Reading the interface of a minibinder against a DUF7878 protein

The binder covers a mostly helical surface on a DUF7878 domain-containing protein from Pseudovibrio, where nonpolar side chains lie among charged ones and serine-bearing loops. All structures and outcomes here are predicted by computer, not measured.

Target sequence: MTTLRFEFERETSNDRNADLSALITAEGHLTIFFENKIVFNEANVLLGEFAIYAEAWLRKADKDGLLPFRYSSMDYEEEVILQTIPKDGMLALRSPWFNAEHNRDVQILPEEFFVALKKFVNAYLAEVPELKRLCPVLSSDL

Starting binder sequence: KYRLKPRLREIFKEYVEGLRKIIRSGKLEEKLKEVGMTEEELRSDLKFLREVLGEDFDEIMNQ

The predicted pose of the binder on its target:
């Protein structure tokens, strides 16, 4: 059983002919489960943009497990859509779109967040391999 | 066109820095073949990155 899980569903798009702007604005549905309960459930998320943020964080978090994650979308008025706040060796996961009644503040271990986010990025890049041209392959091997 | 949020802008600057290093190492053609990317696709991506980063693009490429 995983404590945290990201699931997504892409909207139909022409990935083979997508230019860079189309790749970062690719939309879909993002669902986040904490302890098998839905805490985030939003359509019209820029999944490509989110994947880019996630991949960048994962690369740096390998060296600093308490590095805050902060996702701000160019498509939304909110300053931050999803973030982690390091506290007492844990990460508090926050979103203005979390269900305020039950899970306003989700506490997870840094390694659980890393693993969950890495699984999301791997799954997304498997469906949209074209996005890899911006990801670590070009920037990591010099 | 697009007004990138500060964090995404920084991410793209990191990508341009990586590209600069690949070009200066003389390994651009090798890297393009490795990732399955054409020179035309690279030119298109560079045009977009130059458009959104403006003077920062030129600054990075000249480092």
């Amino acid at each position: 059983m995983t404590t945290l899980r990201f699931e997504f569903e892409r909207e139909t798009s022409n990935d083979r002919n997508a230019d860079l702007s189309a790749l970062i604005t690719a939309e879909g549905h993002l669902t986040i489960f904490f302890e098998n309960k839905i805490v985030f459930n939003e359509a019209n998320v820029l999944l490509g943009e989110f994947a880019i943020y996630a991949e960048a964080w994962l690369r740096k978090a390998d060296k600093d497990g308490l590095l805050p994650f902060r996702y701000s979308s160019m498509d939304y008025e909110e300053e931050v859509i999803l973030q982690t706040i390091p506290k007492d060796g844990m990460l508090a996961l926050r979103s203005p779109w979390f269900n305020a009644e039950h899970n306003r503040d989700v506490q997870i271990l840094p390694e659980e967040f890393f693993v969950a986010l890495k699984k999301f990025v791997n799954a997304y890049l498997a469906e949209v391999p074209e996005l890899k041209r911006l990801c670590p392959v070009l920037s990591s091997d010099l | 066109k697009y007004r990138l949020k500060p964090r995404l802008r920084e991410i793209f600057k990191e990508y341009v820095e990586g590209l600069r290093k690949i070009i200066r190492s003389g390994k651009l053609e090798e890297k393009l073949k490795e990732v399955g990317m054409t020179e035309e696709e690279l030119r298109s991506d560079l045009k977009f990155l130059r458009e959104v980063l403006g003077e920062d693009f030129d600054e990075i490429m000249n480092q």

This 63-residue minibinder is the first baseline, and each design is made from and compared with the best one so far. Swaps are always in the binder, and the residues they touch are the target's.

Q: Binder Glu14 forms salt bridges with target Arg59 and Lys60, while Asp45 rests on Leu20 and pairs with Arg133. What happens on swapping glutamate 14 to lysine and aspartate 45 to glutamate?

A: The design comes out far behind in the prediction, with no reliable placement on the target. Lysine may be repelled by the positive pair, and the longer glutamate may fit poorly beside Arg133.

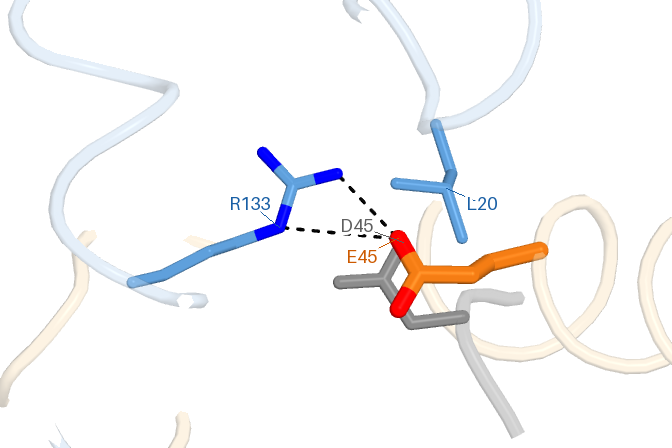
Aspartate 45 to glutamate near target Leu20 and Arg133, with the old side chain gray, the new one orange and target residues blue. Here and below, any dashes link polar atoms that lie close in one sampled model; some don't hold up in repeat predictions, and the text doesn't count them.

Q: Binder Arg7 lies on target Tyr53, near the like charge of Lys60, and Glu41 has no steady partner. What about arginine 7 to glutamine and glutamate 41 to aspartate?

A: The pair is predicted to boost binding and becomes the baseline. Gln7 keeps the Tyr53 contact, and Asp41 grazes Ala18. Relief of charge repulsion is a plausible reason, though neither swap is tested alone.

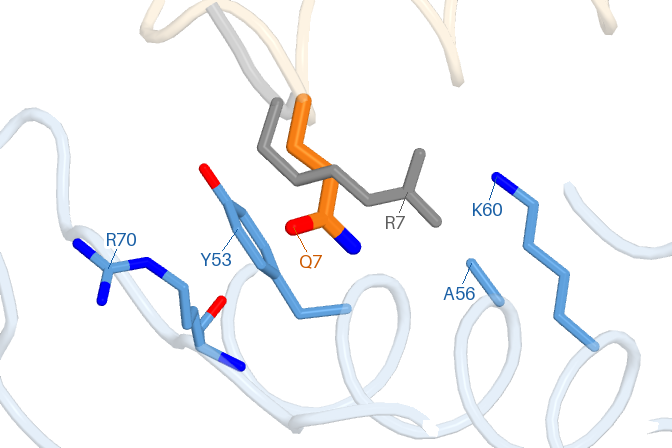
Arginine 7 to glutamine, with target Tyr53, Lys60 and Arg70.

Q: Binder Arg3 skims the target's Met74 loop, Lys5 packs and hydrogen-bonds along Ser72 to Met74, Gln7 meets Tyr53, and Phe12 meets Ile24 and Leu134. How do arginine 3 to valine, lysine 5 to glutamate, glutamine 7 to alanine and phenylalanine 12 to serine fare?

A: Predicted binding diminishes sharply, and no dependable complex emerges. Smaller side chains at 7 and 12 probably give up packing, but the blame cannot be divided.

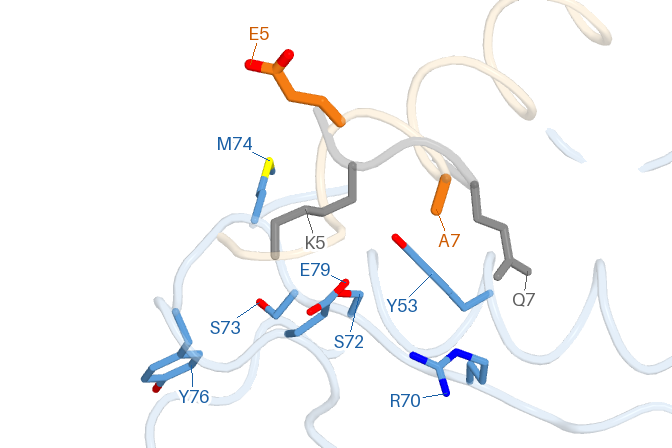
Lysine 5 to glutamate and glutamine 7 to alanine, overlaid on the earlier pose near target Tyr53, Ser72 and Met74.

Q: Binder Arg3 touches its target loop only lightly, and Glu14 pairs with Arg59. What follows from arginine 3 to tyrosine and glutamate 14 to methionine?

A: The prediction is about level, so the baseline stays. The binder shifts, with Tyr3 brushing Met74 and Met14 brushing Val137 and Ser140. The Arg59 salt bridge appears dispensable.

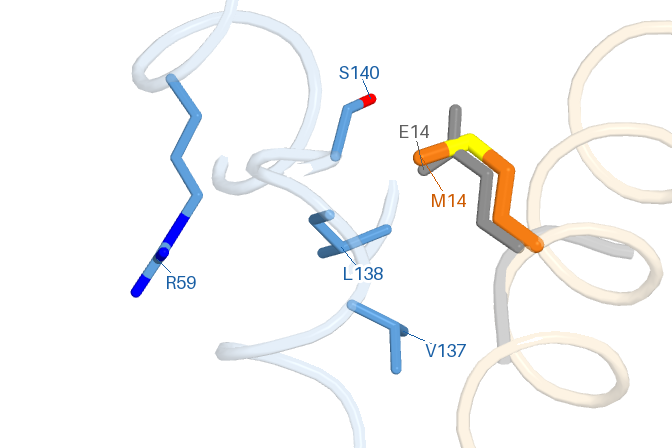
Glutamate 14 to methionine, with target Arg59, Val137 and Ser140.

Q: Binder Tyr2 rests on target Met74, and Lys5 hydrogen-bonds to Ser72 and the Ser73 backbone. What do tyrosine 2 to phenylalanine and lysine 5 to leucine do?

A: Predicted binding hardly changes, and neither is kept. Phe2 adds Ser21, Ile24 and Thr25, while Leu5 packs on the loop without hydrogen bonds. Nonpolar contact may make up for their loss.

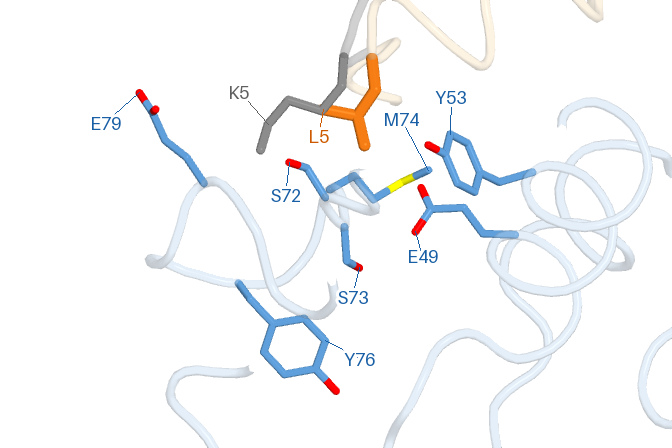
Lysine 5 to leucine, with target Ser72, Ser73 and Met74.

Q: Binder Leu8 sits against target Ile52 and Tyr53, and Asp45 against Leu20 and Arg133. Where do leucine 8 to valine and aspartate 45 to phenylalanine lead?

A: This design falls far behind in the prediction. The binder moves, leaving Val8 on Glu49 and Phe45 on Leu20, Cys135, Pro136 and Val137. The ring's new packing apparently cannot offset the lost salt bridge and leucine contacts.

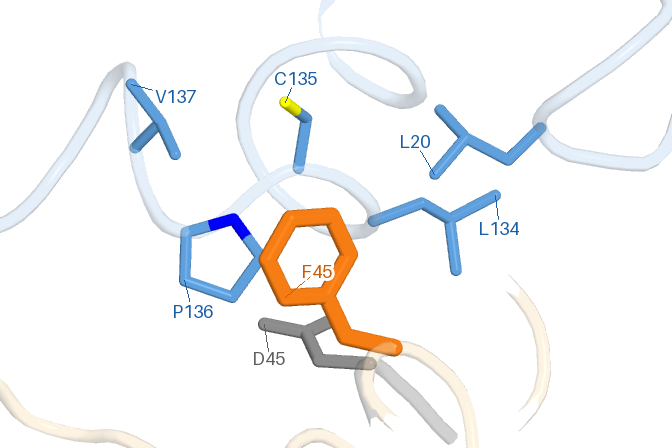
Aspartate 45 to phenylalanine near target Leu20, Pro136 and Val137, with the old binder overlaid on the new pose.

Q: Binder Gln7 and Leu8 both touch target Tyr53, and Leu8 also reaches Ile52. What comes of glutamine 7 to arginine and leucine 8 to isoleucine?

A: They are predicted to diminish binding. Ile8 keeps both partners and adds Glu49. Arg7 hydrogen-bonds to Tyr53 and the Arg70 backbone, but sits near Arg70's positive charge, which may outweigh those bonds.

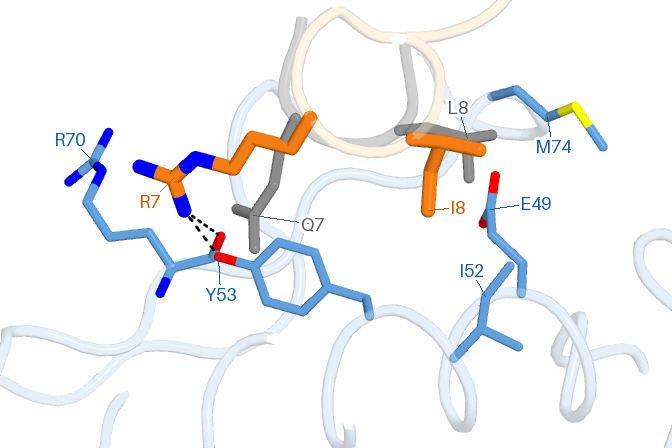
Leucine 8 to isoleucine and glutamine 7 to arginine, with target Ile52, Tyr53 and Arg70.

Q: Binder Lys5 holds the target's Ser72 loop, Gln7 meets Tyr53, and Asp41 and Ser44 graze Ala18 and Asp19. What about lysine 5 to histidine, glutamine 7 to leucine, aspartate 41 to tryptophan and serine 44 to histidine?

A: The set comes out behind in the prediction. In a shifted pose, His5 moves to Tyr53, Leu7 spreads over Tyr53, Ala56 and Trp57, Trp41 meets Glu130, and His44 meets Asp19. Leaving the loop may cost more than this packing returns.

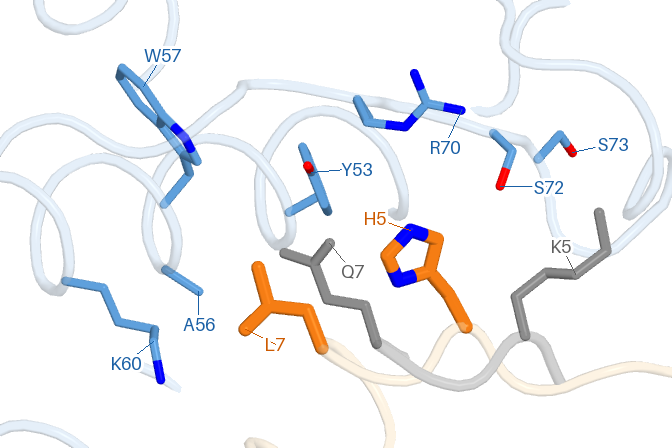
Lysine 5 to histidine and glutamine 7 to leucine, with target Tyr53, Trp57 and Ser72.

Q: Binder Lys5 lines the Ser72 loop, and Tyr15 spans target Leu20, Arg133, Leu134 and Leu138. How do lysine 5 to glutamate and tyrosine 15 to glutamate compare?

A: Modelled binding diminishes. Glu5 retains Ser72 and Met74 but no hydrogen bonds, and Glu15 touches only Val137. A small charged group is probably a poor substitute for a ring on these leucines.

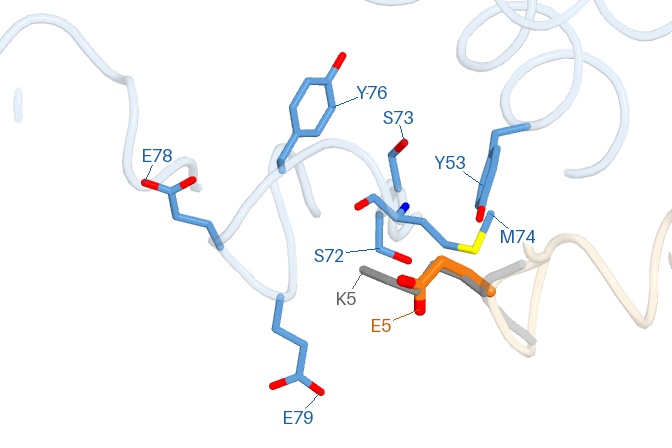
Lysine 5 to glutamate, with target Ser72, Met74 and Glu78.

Q: Binder Gln7 lies on target Tyr53, and Gly18 just reaches Leu138 and Ser139. What is the effect of glutamine 7 to arginine and glycine 18 to aspartate?

A: The prediction puts this design behind. Arg7 stays on Tyr53 and Asp18 meets Leu142, but the binder shifts and its Tyr15 loses target Leu20 and Arg133. That loss, or the restored positive charge, could be responsible.

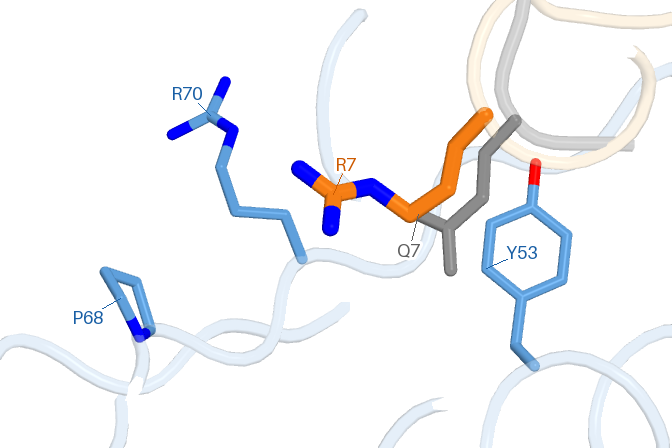
Glutamine 7 to arginine, with target Tyr53, Pro68 and Arg70.

Q: Binder Phe12 contacts target Ile24 and Leu134, while Gly18 skims Leu138 and Ser139. What happens with phenylalanine 12 to leucine and glycine 18 to valine?

A: The design comes out ahead in the prediction, and both swaps carry forward. Leu12 keeps Ile24, which binder Phe48 now also touches, and Val18 has no steady partner. The contacts hardly explain the gain, though replacing flexible glycine may steady the helix.

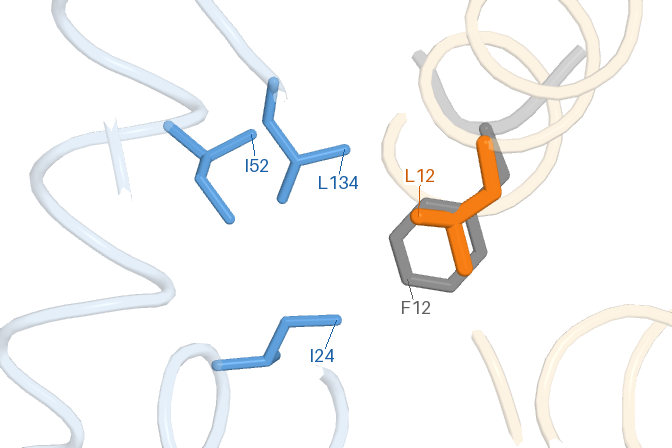
Phenylalanine 12 to leucine, with target Ile24, Ile52 and Leu134.

Q: Binder Glu29, in a loop, and Lys47, in the third helix, make no lasting target contact. What about glutamate 29 to proline and lysine 47 to glutamate?

A: The prediction is essentially unchanged, and the baseline stands. Neither new residue engages the target, which likely explains the indifference.

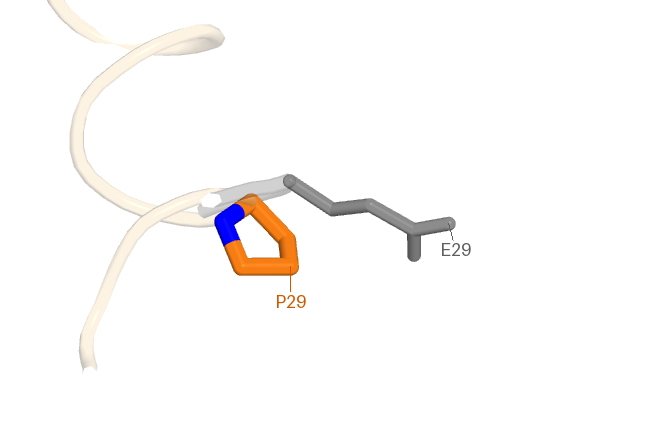
Glutamate 29 to proline, with no target residue close enough to draw.

Q: Binder Tyr15, Asp45 and Phe48 gather around target Leu20, with the first two also on Arg133, and Ser44 hydrogen-bonds to Asp19. What follows from tyrosine 15 to leucine, serine 44 to lysine, aspartate 45 to glutamate and phenylalanine 48 to tryptophan?

A: Together they are predicted to diminish binding greatly. Trp48 keeps the old ring's partners, but Leu15 moves to Val137, Lys44 loses Asp19, and Glu45 touches Leu20 without a salt bridge. Releasing Arg133 is a likely cause, and keeping the negative charge does not prevent it.

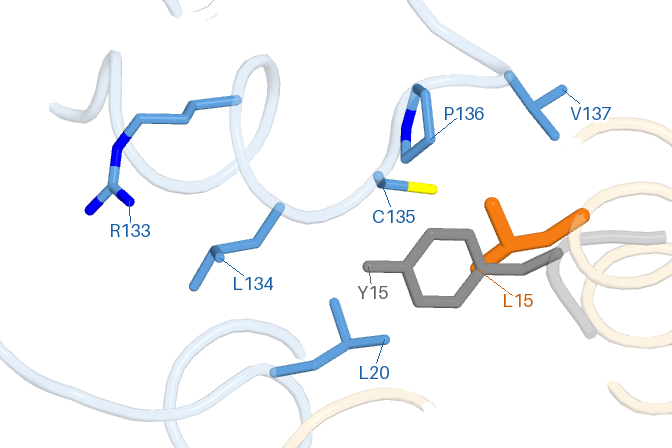
Tyrosine 15 to leucine, with target Leu20, Arg133, Leu134 and Val137.

Q: Binder Arg3 brushes target Met74, while Val16, Leu28 and Glu29 have no steady partners. How do arginine 3 to asparagine, valine 16 to alanine, leucine 28 to methionine and glutamate 29 to proline fare?

A: This combination boosts predicted binding and becomes the baseline. Asn3 still brushes Met74, Ala16 and Met28 stay clear, and Pro29 meets Leu142. Binder Lys31 gains a salt bridge to target Asp141, and binder Leu32 reaches Arg133. The second helix may be better seated, although proline brought no gain in its earlier pairing.

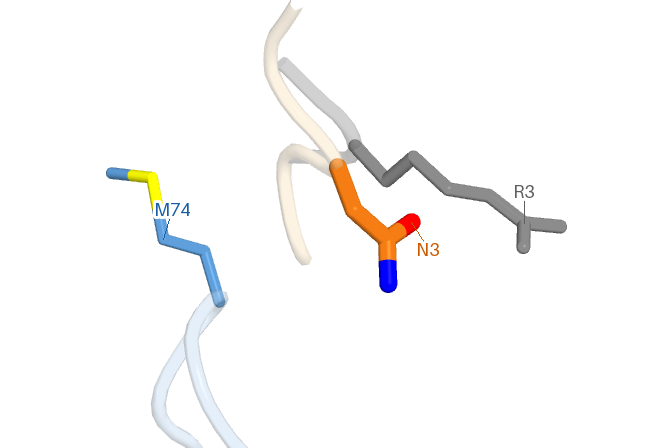
Arginine 3 to asparagine, with target Met74.

Q: Binder Lys1 and Arg24 have no regular contact with the target. What do lysine 1 to histidine and arginine 24 to lysine do?

A: They leave the prediction about even and are not adopted. Both positions remain off the interface, where polar swaps presumably matter little.

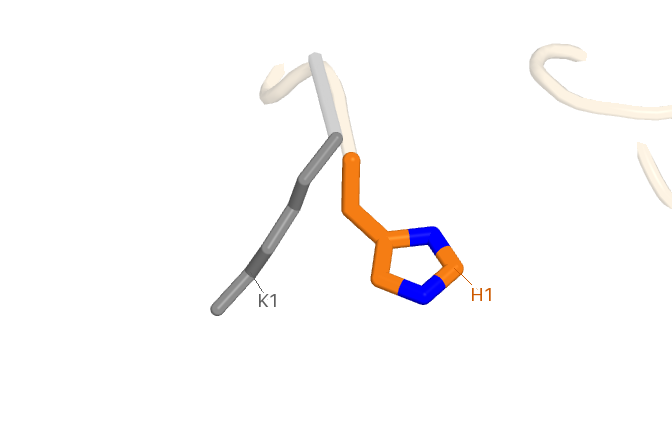
Lysine 1 to histidine, with no target residue near enough to show.

Q: Binder Tyr15 covers target Leu20, Arg133 and Leu134, and Phe48 covers Leu20, Ser21 and Ile24. What comes of tyrosine 15 to valine and phenylalanine 48 to tyrosine?

A: The pair lands behind in the prediction. Tyr48 keeps the same partners, but Val15 reaches only Leu134 and Val137, and binder Lys31 loses its salt bridge. Valine is probably too short to span this patch.

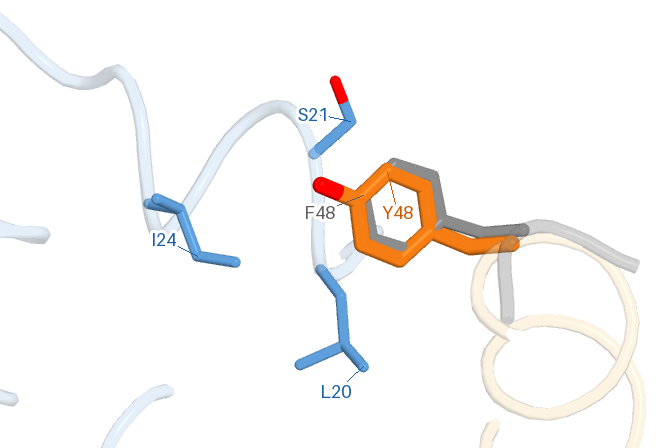
Phenylalanine 48 to tyrosine, with target Leu20, Ser21 and Ile24.

Q: Binder Leu12 now lightly touches target Ile24 and Leu134, and Asp45 still meets Leu20 and Arg133. What about leucine 12 to histidine and aspartate 45 to phenylalanine?

A: The design comes out far behind in the prediction, without a trustworthy bound position. Phenylalanine cannot form the salt bridge, and polar histidine may suit its greasy neighbours poorly.

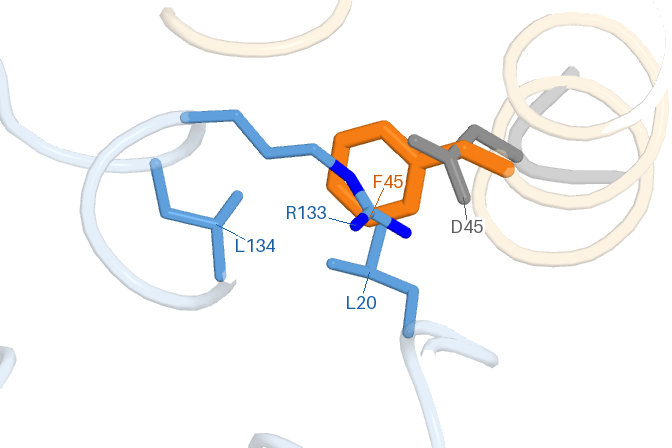
Aspartate 45 to phenylalanine, overlaid on the earlier pose near target Leu20, Arg133 and Leu134.

The best design carries Asn3, Gln7, Leu12, Ala16, Val18, Met28, Pro29 and Asp41. It comes out far ahead of the start in the prediction, with a confidently modelled interface.

Final binder sequence: KYNLKPQLREILKEYAEVLRKIIRSGKMPEKLKEVGMTEEDLRSDLKFLREVLGEDFDEIMNQ

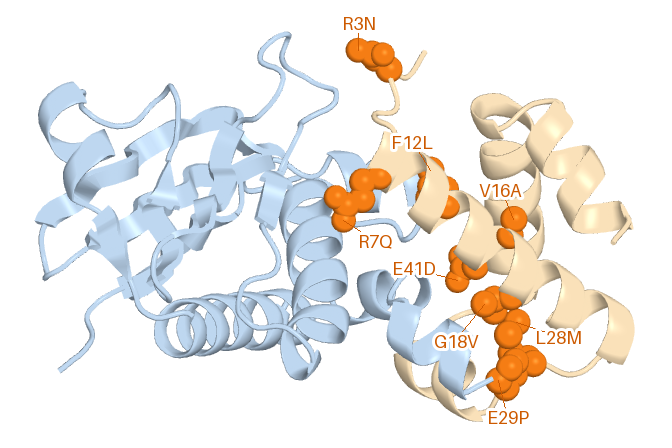
The final complex, with the target pale blue, the binder pale orange and side chains changed from the start as orange spheres.

The predictions favor a binder that grips the patch around target Leu20 and Arg133, with aspartate at 45 for the salt bridge and tyrosine at 15 reaching across to Leu134. Every design replacing either falls behind, always alongside other swaps, and those replacing Asp45 fall far behind. Binder Phe48 completes the cover over target Leu20, Ser21 and Ile24.

Near target Tyr53, the predictions favor neutral glutamine at binder position 7 and leucine at 8. Position 5 suits lysine or leucine lying along the Ser72 loop, and position 12 suits a nonpolar side chain. In the best design, binder Val18, Pro29 and Lys31 also engage the target's tail around Asp141 and Leu142.

Judging by these grouped swaps, avoid arginine at binder position 7, polar residues at 12, smaller side chains at 15, and glutamate or phenylalanine at 45. Added contacts alone are a poor guide, since several designs gain them and still come out behind in the prediction.